Reshaping a nanobody against a bacterial GGDEF domain

The surface that this nanobody covers on its target, a bacterial GGDEF domain-containing protein, is formed mainly by a helix and the strand at the end of the chain. It is a hydrophobic patch bordered by charged and polar side chains. Every structure and binding outcome described here is computed, not measured.

Target sequence: MNEKKSSEDKSNVVVKLNEQIKELTKMLEERERQLSEALKTIKKIINTDPLTGIYNRKAFEKLLKKEISFAKRHNLPLSAAMIDIDHFKNINKKYGHEEGDKILKNFAKTLLKSIRQEDILARYTGDQFALIYPNTQVEFALLACDRIRQKIEKKKFRNVNLKITASFGITQLLNEDDSKTIIKRASEALYTAKRKGGNLCKIK

Starting nanobody: QVQLVESGGGLVQPGRSLRLSCAASGYTFRFYTMAWYRQAPGKQRELVASIRADGSTNYADSVKGRFTISRDNGKNTVYLQMNSLKPEDTAVYYCNVEAYDYWGQGTQVTVSS

Backbone model:
Amino acid sequence: MNEKKSSEDKSNVVVKLNEQIKELTKMLEERERQLSEALKTIKKIINTDPLTGIYNRKAFEKLLKKEISFAKRHNLPLSAAMIDIDHFKNINKKYGHEEGDKILKNFAKTLLKSIRQEDILARYTGDQFALIYPNTQVEFALLACDRIRQKIEKKKFRNVNLKITASFGITQLLNEDDSKTIIKRASEALYTAKRKGGNLCKIK
Amino acid sequence: QVQLVESGGGLVQPGRSLRLSCAASGYTFRFYTMAWYRQAPGKQRELVASIRADGSTNYADSVKGRFTISRDNGKNTVYLQMNSLKPEDTAVYYCNVEAYDYWGQGTQVTVSS
């Protein structure tokens, strides 16, 4: 009788412990799911521009270093472009920053729709954007950028019903390049496009 | 090095025609927008016509309907057909690669009685 009752008490303790283990396991799975969601959110905040949802400058610079290393290792071409919305400061002065932000969003969407999955698009500064074209010679990057330039020129930006143009500076990776020198050269080409009246693609 | 060589200029009477050619060496035209510019004495160089890789064209208002730009990518050559020439068309005509800022030496066109 005492031995049978003691065995039932141990069995009841085991059942309670198993119920506690199941409950703790369920809670752990929920916390792991919540942690995974929080990590995704943090990575998005760190790597993306909050206005446009595309890569930010820091993420772009990291990705560019990786793409340069990959291209050099495999002897593949790599092209880069720097992009500027022509006269964007005048748009902000005339219509305000809120309308300027809507234009930036629509501009970024137009760029995203116009590139391949493997291409990398970022907002580099206020009205400047950057593109990486992996495994792409400069002539093909020029064709791609000119198609985007023409699409932007023809587009009426819905919020203001406004015509906008953009300028492009394009270059191809050289053996002696790092991430800074390739961007500097693309920026010099962009400067030339702007000095020549904008709405142009220039290569350097 | 890339060279652009213009040819076909000369002295002509008003109302006549000329055809300019621009040939490139060391270079493949098919990717690039090509342009003709002109510069009259004492004036700034101005765009006359351009032709994109896809064959679409653009013309200055002063030459629309009189001038035609065309390209032959197989020969790496761009042409400017100039009809109904006027004295105000007198200039040195330059060929240009838009993306690179490459320029030819120029060819003189003089329209005079």

Residues are numbered sequentially along each chain, not by an antibody scheme. The target's patch comprises F140, L142, L143, L200 and I203, with Q137, E139, D146, R149, Q150, K196 and K202 around it. Each variant carries one substitution in the nanobody and is compared with the parent, the best design so far.

The first substitution, A53->F, enlarges a CDR2 residue that only grazes target L143. One would expect this variant to bind much more weakly than the parent. It has no reliable pose, so its contacts cannot be read, but there may be too little room for a ring.

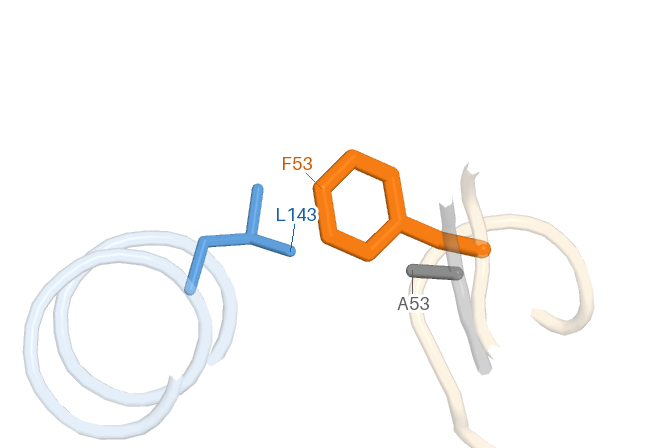
A53->F beside target L143, with the old side chain in gray, the new one in orange and target residues in blue. Each close-up shows one of several predicted models, with close polar atoms joined by dashes; the text goes by what most predictions agree on, which may be fewer bonds.

E98->G removes a CDR3 side chain that lies against target L200, at a position whose backbone hydrogen-bonds to target K202. Judged against the parent, the predicted hold is far looser. The complex is poorly defined, perhaps because glycine gives up the packing and makes that backbone more flexible.

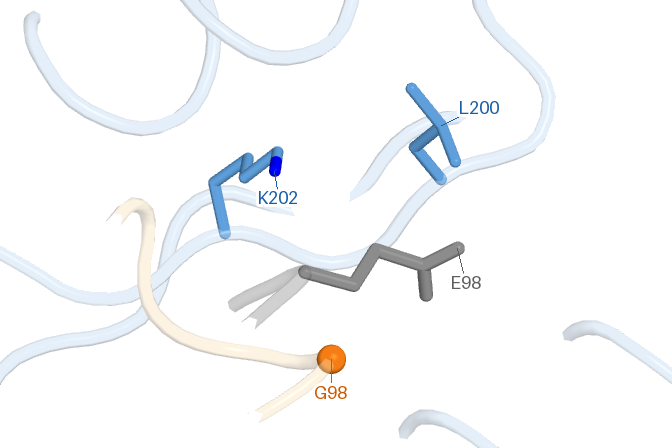
E98->G with target L200 and K202.

F31->Q replaces a CDR1 ring nestled against target E139, F140 and L143. The prediction flags a possible large loss of affinity. No dependable pose emerges, and a polar amide is probably a poor match for this largely oily spot.

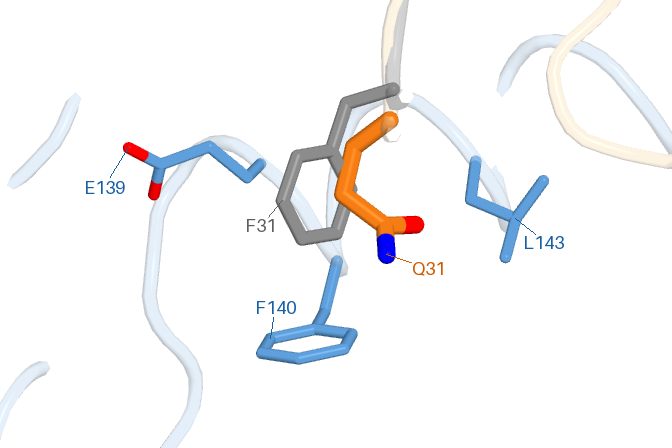
F31->Q with target E139, F140 and L143.

T28->R changes a CDR1 residue with no consistent target contact. The computed outcome is flat for binding, so the parent stays. R28 lies against target E139 and forms a salt bridge with it, while nanobody R52 gains a salt bridge to target D146 and packing against Q150. Why these additions bring no benefit is unclear.

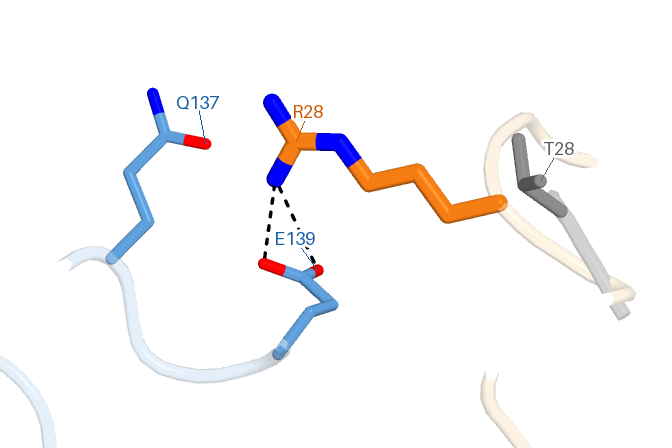
T28->R with target Q137 and E139.

Y100->F takes the hydroxyl off a CDR3 ring that rests on target I203. The substitution is predicted to weaken binding. Its pose is uncertain, and the parent shows no hydrogen bond from that hydroxyl to the target that would explain the loss.

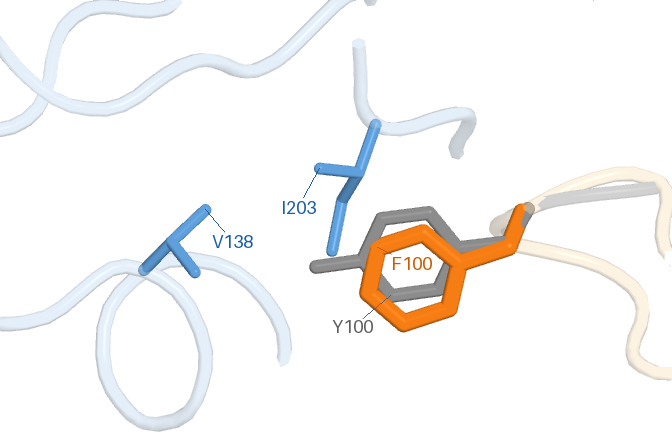
Y100->F with target V138 and I203.

R52->K alters a CDR2 residue that sits near the like charge of target R149. This variant would be expected to bind less tightly than the parent. It cannot be placed with confidence. Lysine presumably keeps the repulsion while offering fewer hydrogen bonds than arginine.

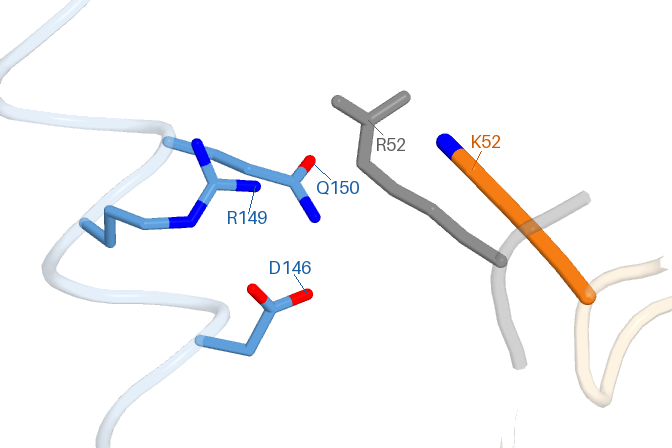
R52->K with target D146, R149 and Q150.

Y32->M exchanges the CDR1 ring that covers target L142 for a flexible chain. The modelled hold is looser than the parent's. The binding arrangement becomes doubtful, suggesting that hydrophobic character alone is not enough here.

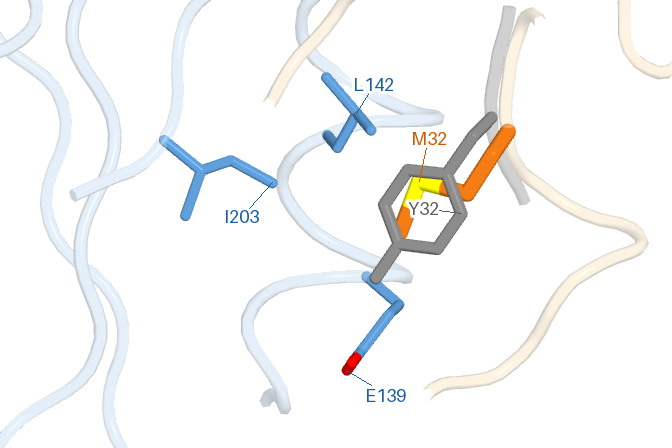
Y32->M with target E139, L142 and I203.

Y32->I puts a branched side chain in place of the same ring on target L142. The calculation signals a possible steep drop in affinity. No trustworthy pose results, and isoleucine may be too short and too bulky near the backbone to imitate tyrosine.

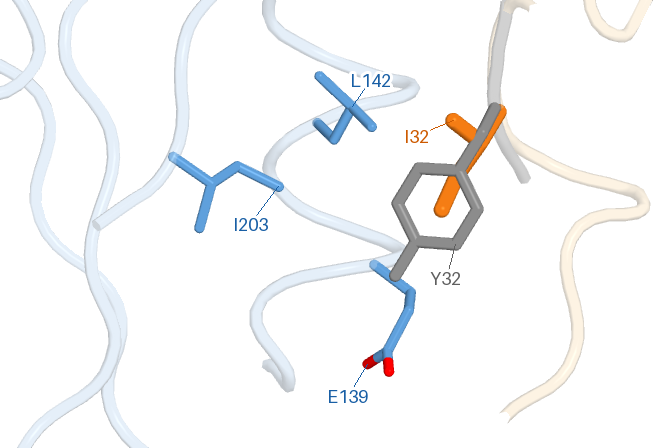
Y32->I laid onto the parent's pose, with target E139, L142 and I203.

Y32->S trades the ring over target L142 for a small side chain that still has a hydroxyl. Computed against the parent, the outcome is negative for binding, again without a settled pose. All three replacements point to a need for tyrosine's broad ring, though the contacts do not explain why isoleucine fares worst.

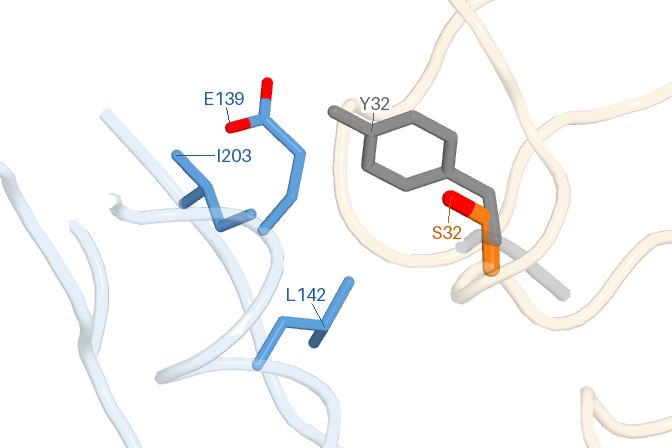
Y32->S with target E139, L142 and I203.

F31->E introduces an acid where the ring meets target E139, F140 and L143. This is predicted to weaken binding greatly. The pose is unresolved, but the likely costs are lost hydrophobic packing, as with glutamine, and repulsion from E139.

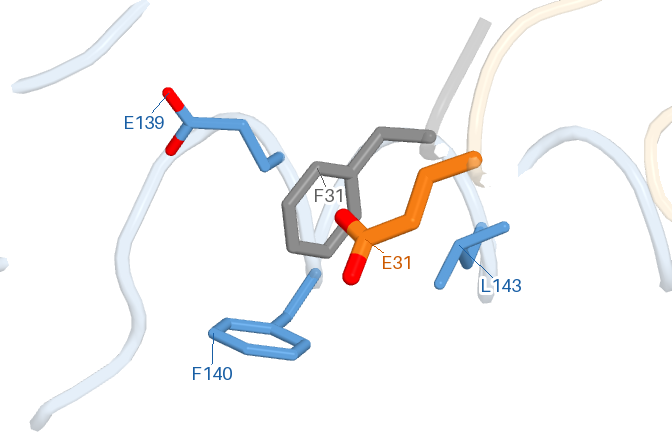
F31->E with target E139, F140 and L143.

D101->S removes the CDR3 carboxylate that forms salt bridges with target K196 and K202. One would expect far weaker binding than the parent's. The model finds no convincing placement, plausibly because a neutral serine cannot balance the lysines' charge.

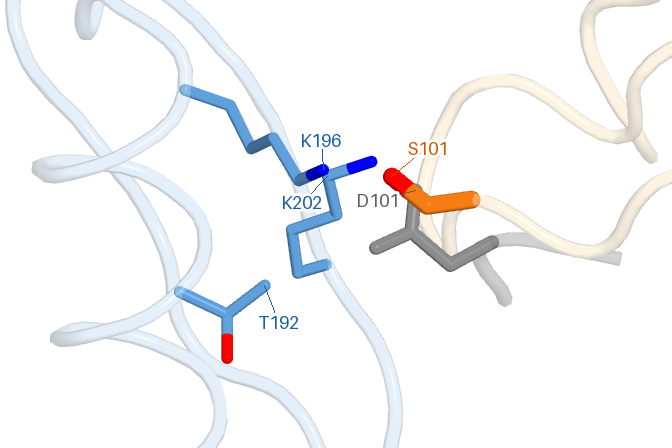
D101->S laid onto the parent's pose, with target T192, K196 and K202.

Y100->L swaps the ring on target I203 for a smaller aliphatic group. The predicted hold is firmer, and this variant becomes the parent. L100 keeps the contact with I203, and nanobody Y32 now reaches I203 too. Since phenylalanine did worse than tyrosine, the gain probably reflects leucine's shape, which may leave room for Y32, more than the loss of the hydroxyl.

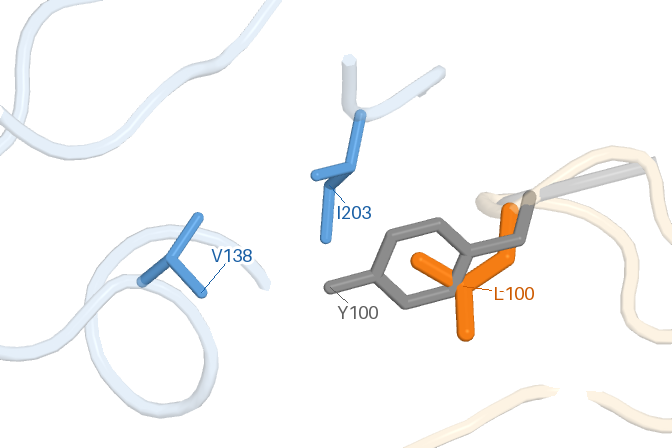
Y100->L with target V138 and I203.

S56->N changes a CDR2 residue that makes no lasting contact with the target. The prediction suggests little change in affinity, and serine is kept. Asparagine does not engage the target either, which probably accounts for the result.

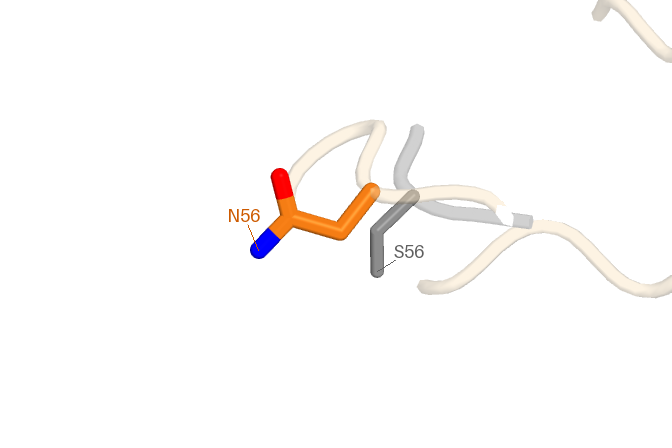
S56->N, with no target residue close enough to be drawn.

T28->R is now made in the parent carrying L100, where T28 just brushes target E139. The computed outcome is positive for binding, and R28 is carried forward. It packs against E139, forms a salt bridge with it and hydrogen-bonds to target Q137, while nanobody Y32 gains a hydrogen bond to E139. The bonds from R28 to Q137 and from Y32 to E139 were not seen in the earlier arginine variant, so L100 may let CDR1 settle differently. A substitution's effect can depend on its parent.

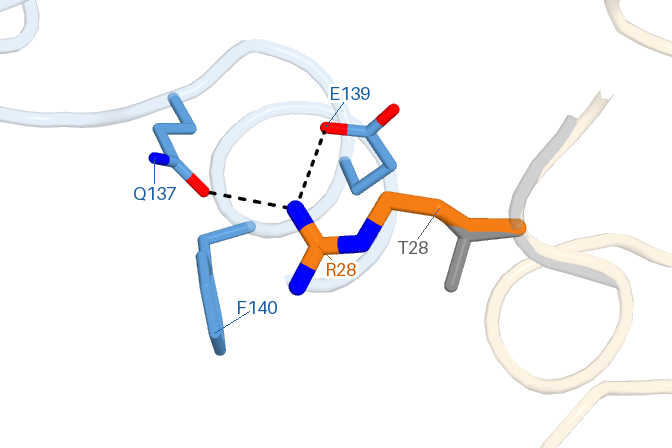
T28->R with target Q137, E139 and F140.

R28->P replaces the arginine that engages target Q137 and E139. It is predicted to weaken binding sharply. Proline still touches E139, but the salt bridge and hydrogen bond are gone, and its rigid backbone may also strain the loop.

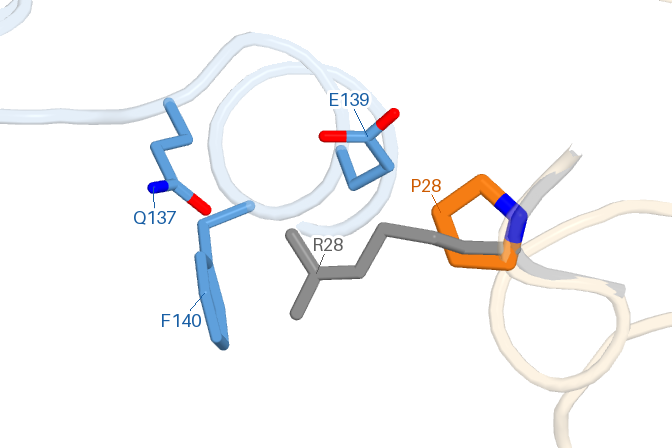
R28->P with target Q137, E139 and F140.

F31->L puts an aliphatic side chain in place of the ring against target E139, F140 and L143. This variant would be expected to bind much less tightly than the parent. Leucine retains E139 but loses F140 and L143. Together with the glutamine and glutamate results, this suggests that the site needs the reach and flat face of a ring.

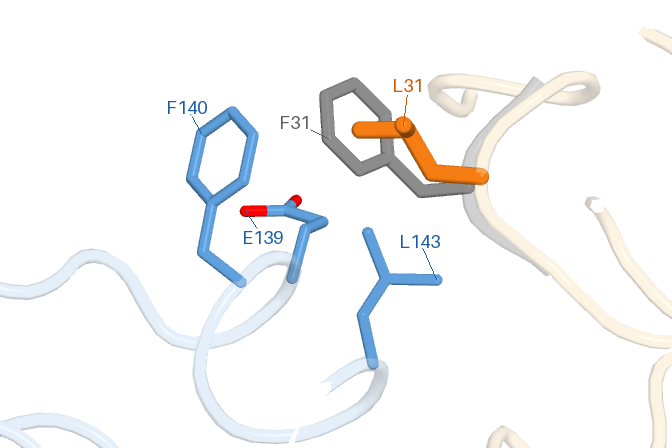
F31->L with target E139, F140 and L143.

R52->T shortens an arginine that, in this parent, lies against and hydrogen-bonds to target Q150 while remaining close to R149. The modelled hold is firmer than the parent's, and threonine is kept. T52 only skims target D146, R149 and Q150. Nanobody S56 now hydrogen-bonds to Q150, and Y32 loses its hydrogen bond to E139. Relief of charge repulsion, which lysine could not provide, is the likely benefit.

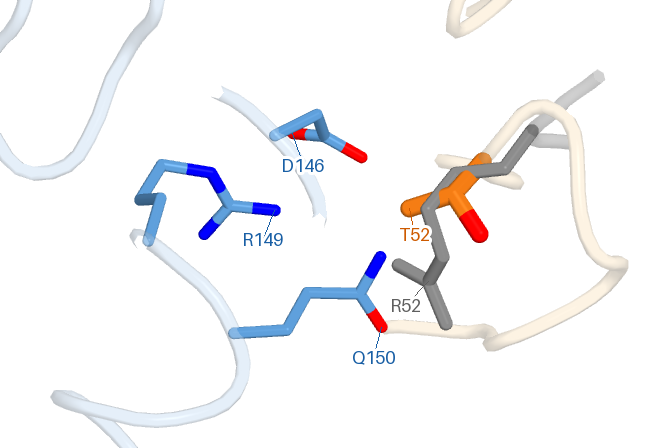
R52->T with target D146, R149 and Q150.

The best design combines Y100->L, T28->R and R52->T. It has a confidently modelled interface and is predicted to bind far better than the starting nanobody.

Final sequence: QVQLVESGGGLVQPGRSLRLSCAASGYRFRFYTMAWYRQAPGKQRELVASITADGSTNYADSVKGRFTISRDNGKNTVYLQMNSLKPEDTAVYYCNVEALDYWGQGTQVTVSS

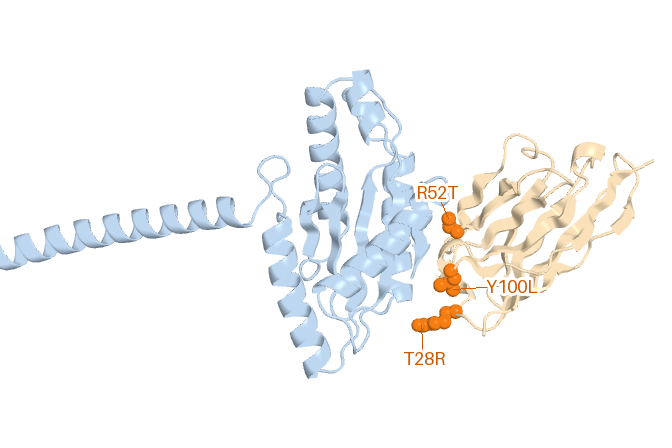
The final complex, with the target in pale blue, the nanobody in pale orange and the side chains that differ from the start as orange spheres.

Against this target, the predictions favor aromatic side chains at nanobody positions 31 and 32, with F31 on the target's E139, F140 and L143, and Y32 on its E139, L142 and I203. In CDR3 they favor leucine at 100 against target I203 and an acid at 101 for target K196 and K202. Nanobody E98 and A99 anchor the loop through backbone hydrogen bonds to target K202 and I203, although A99 was never varied.

At the rim, the predictions favor arginine at nanobody position 28 for target Q137 and E139, at least alongside L100, and a small neutral residue at 52 near target R149. In the nanobody, they argue against non-aromatic residues at 31 or 32, proline at 28, positive charge at 52, a bulky ring at 53, glycine at 98, phenylalanine at 100 and loss of the charge at 101.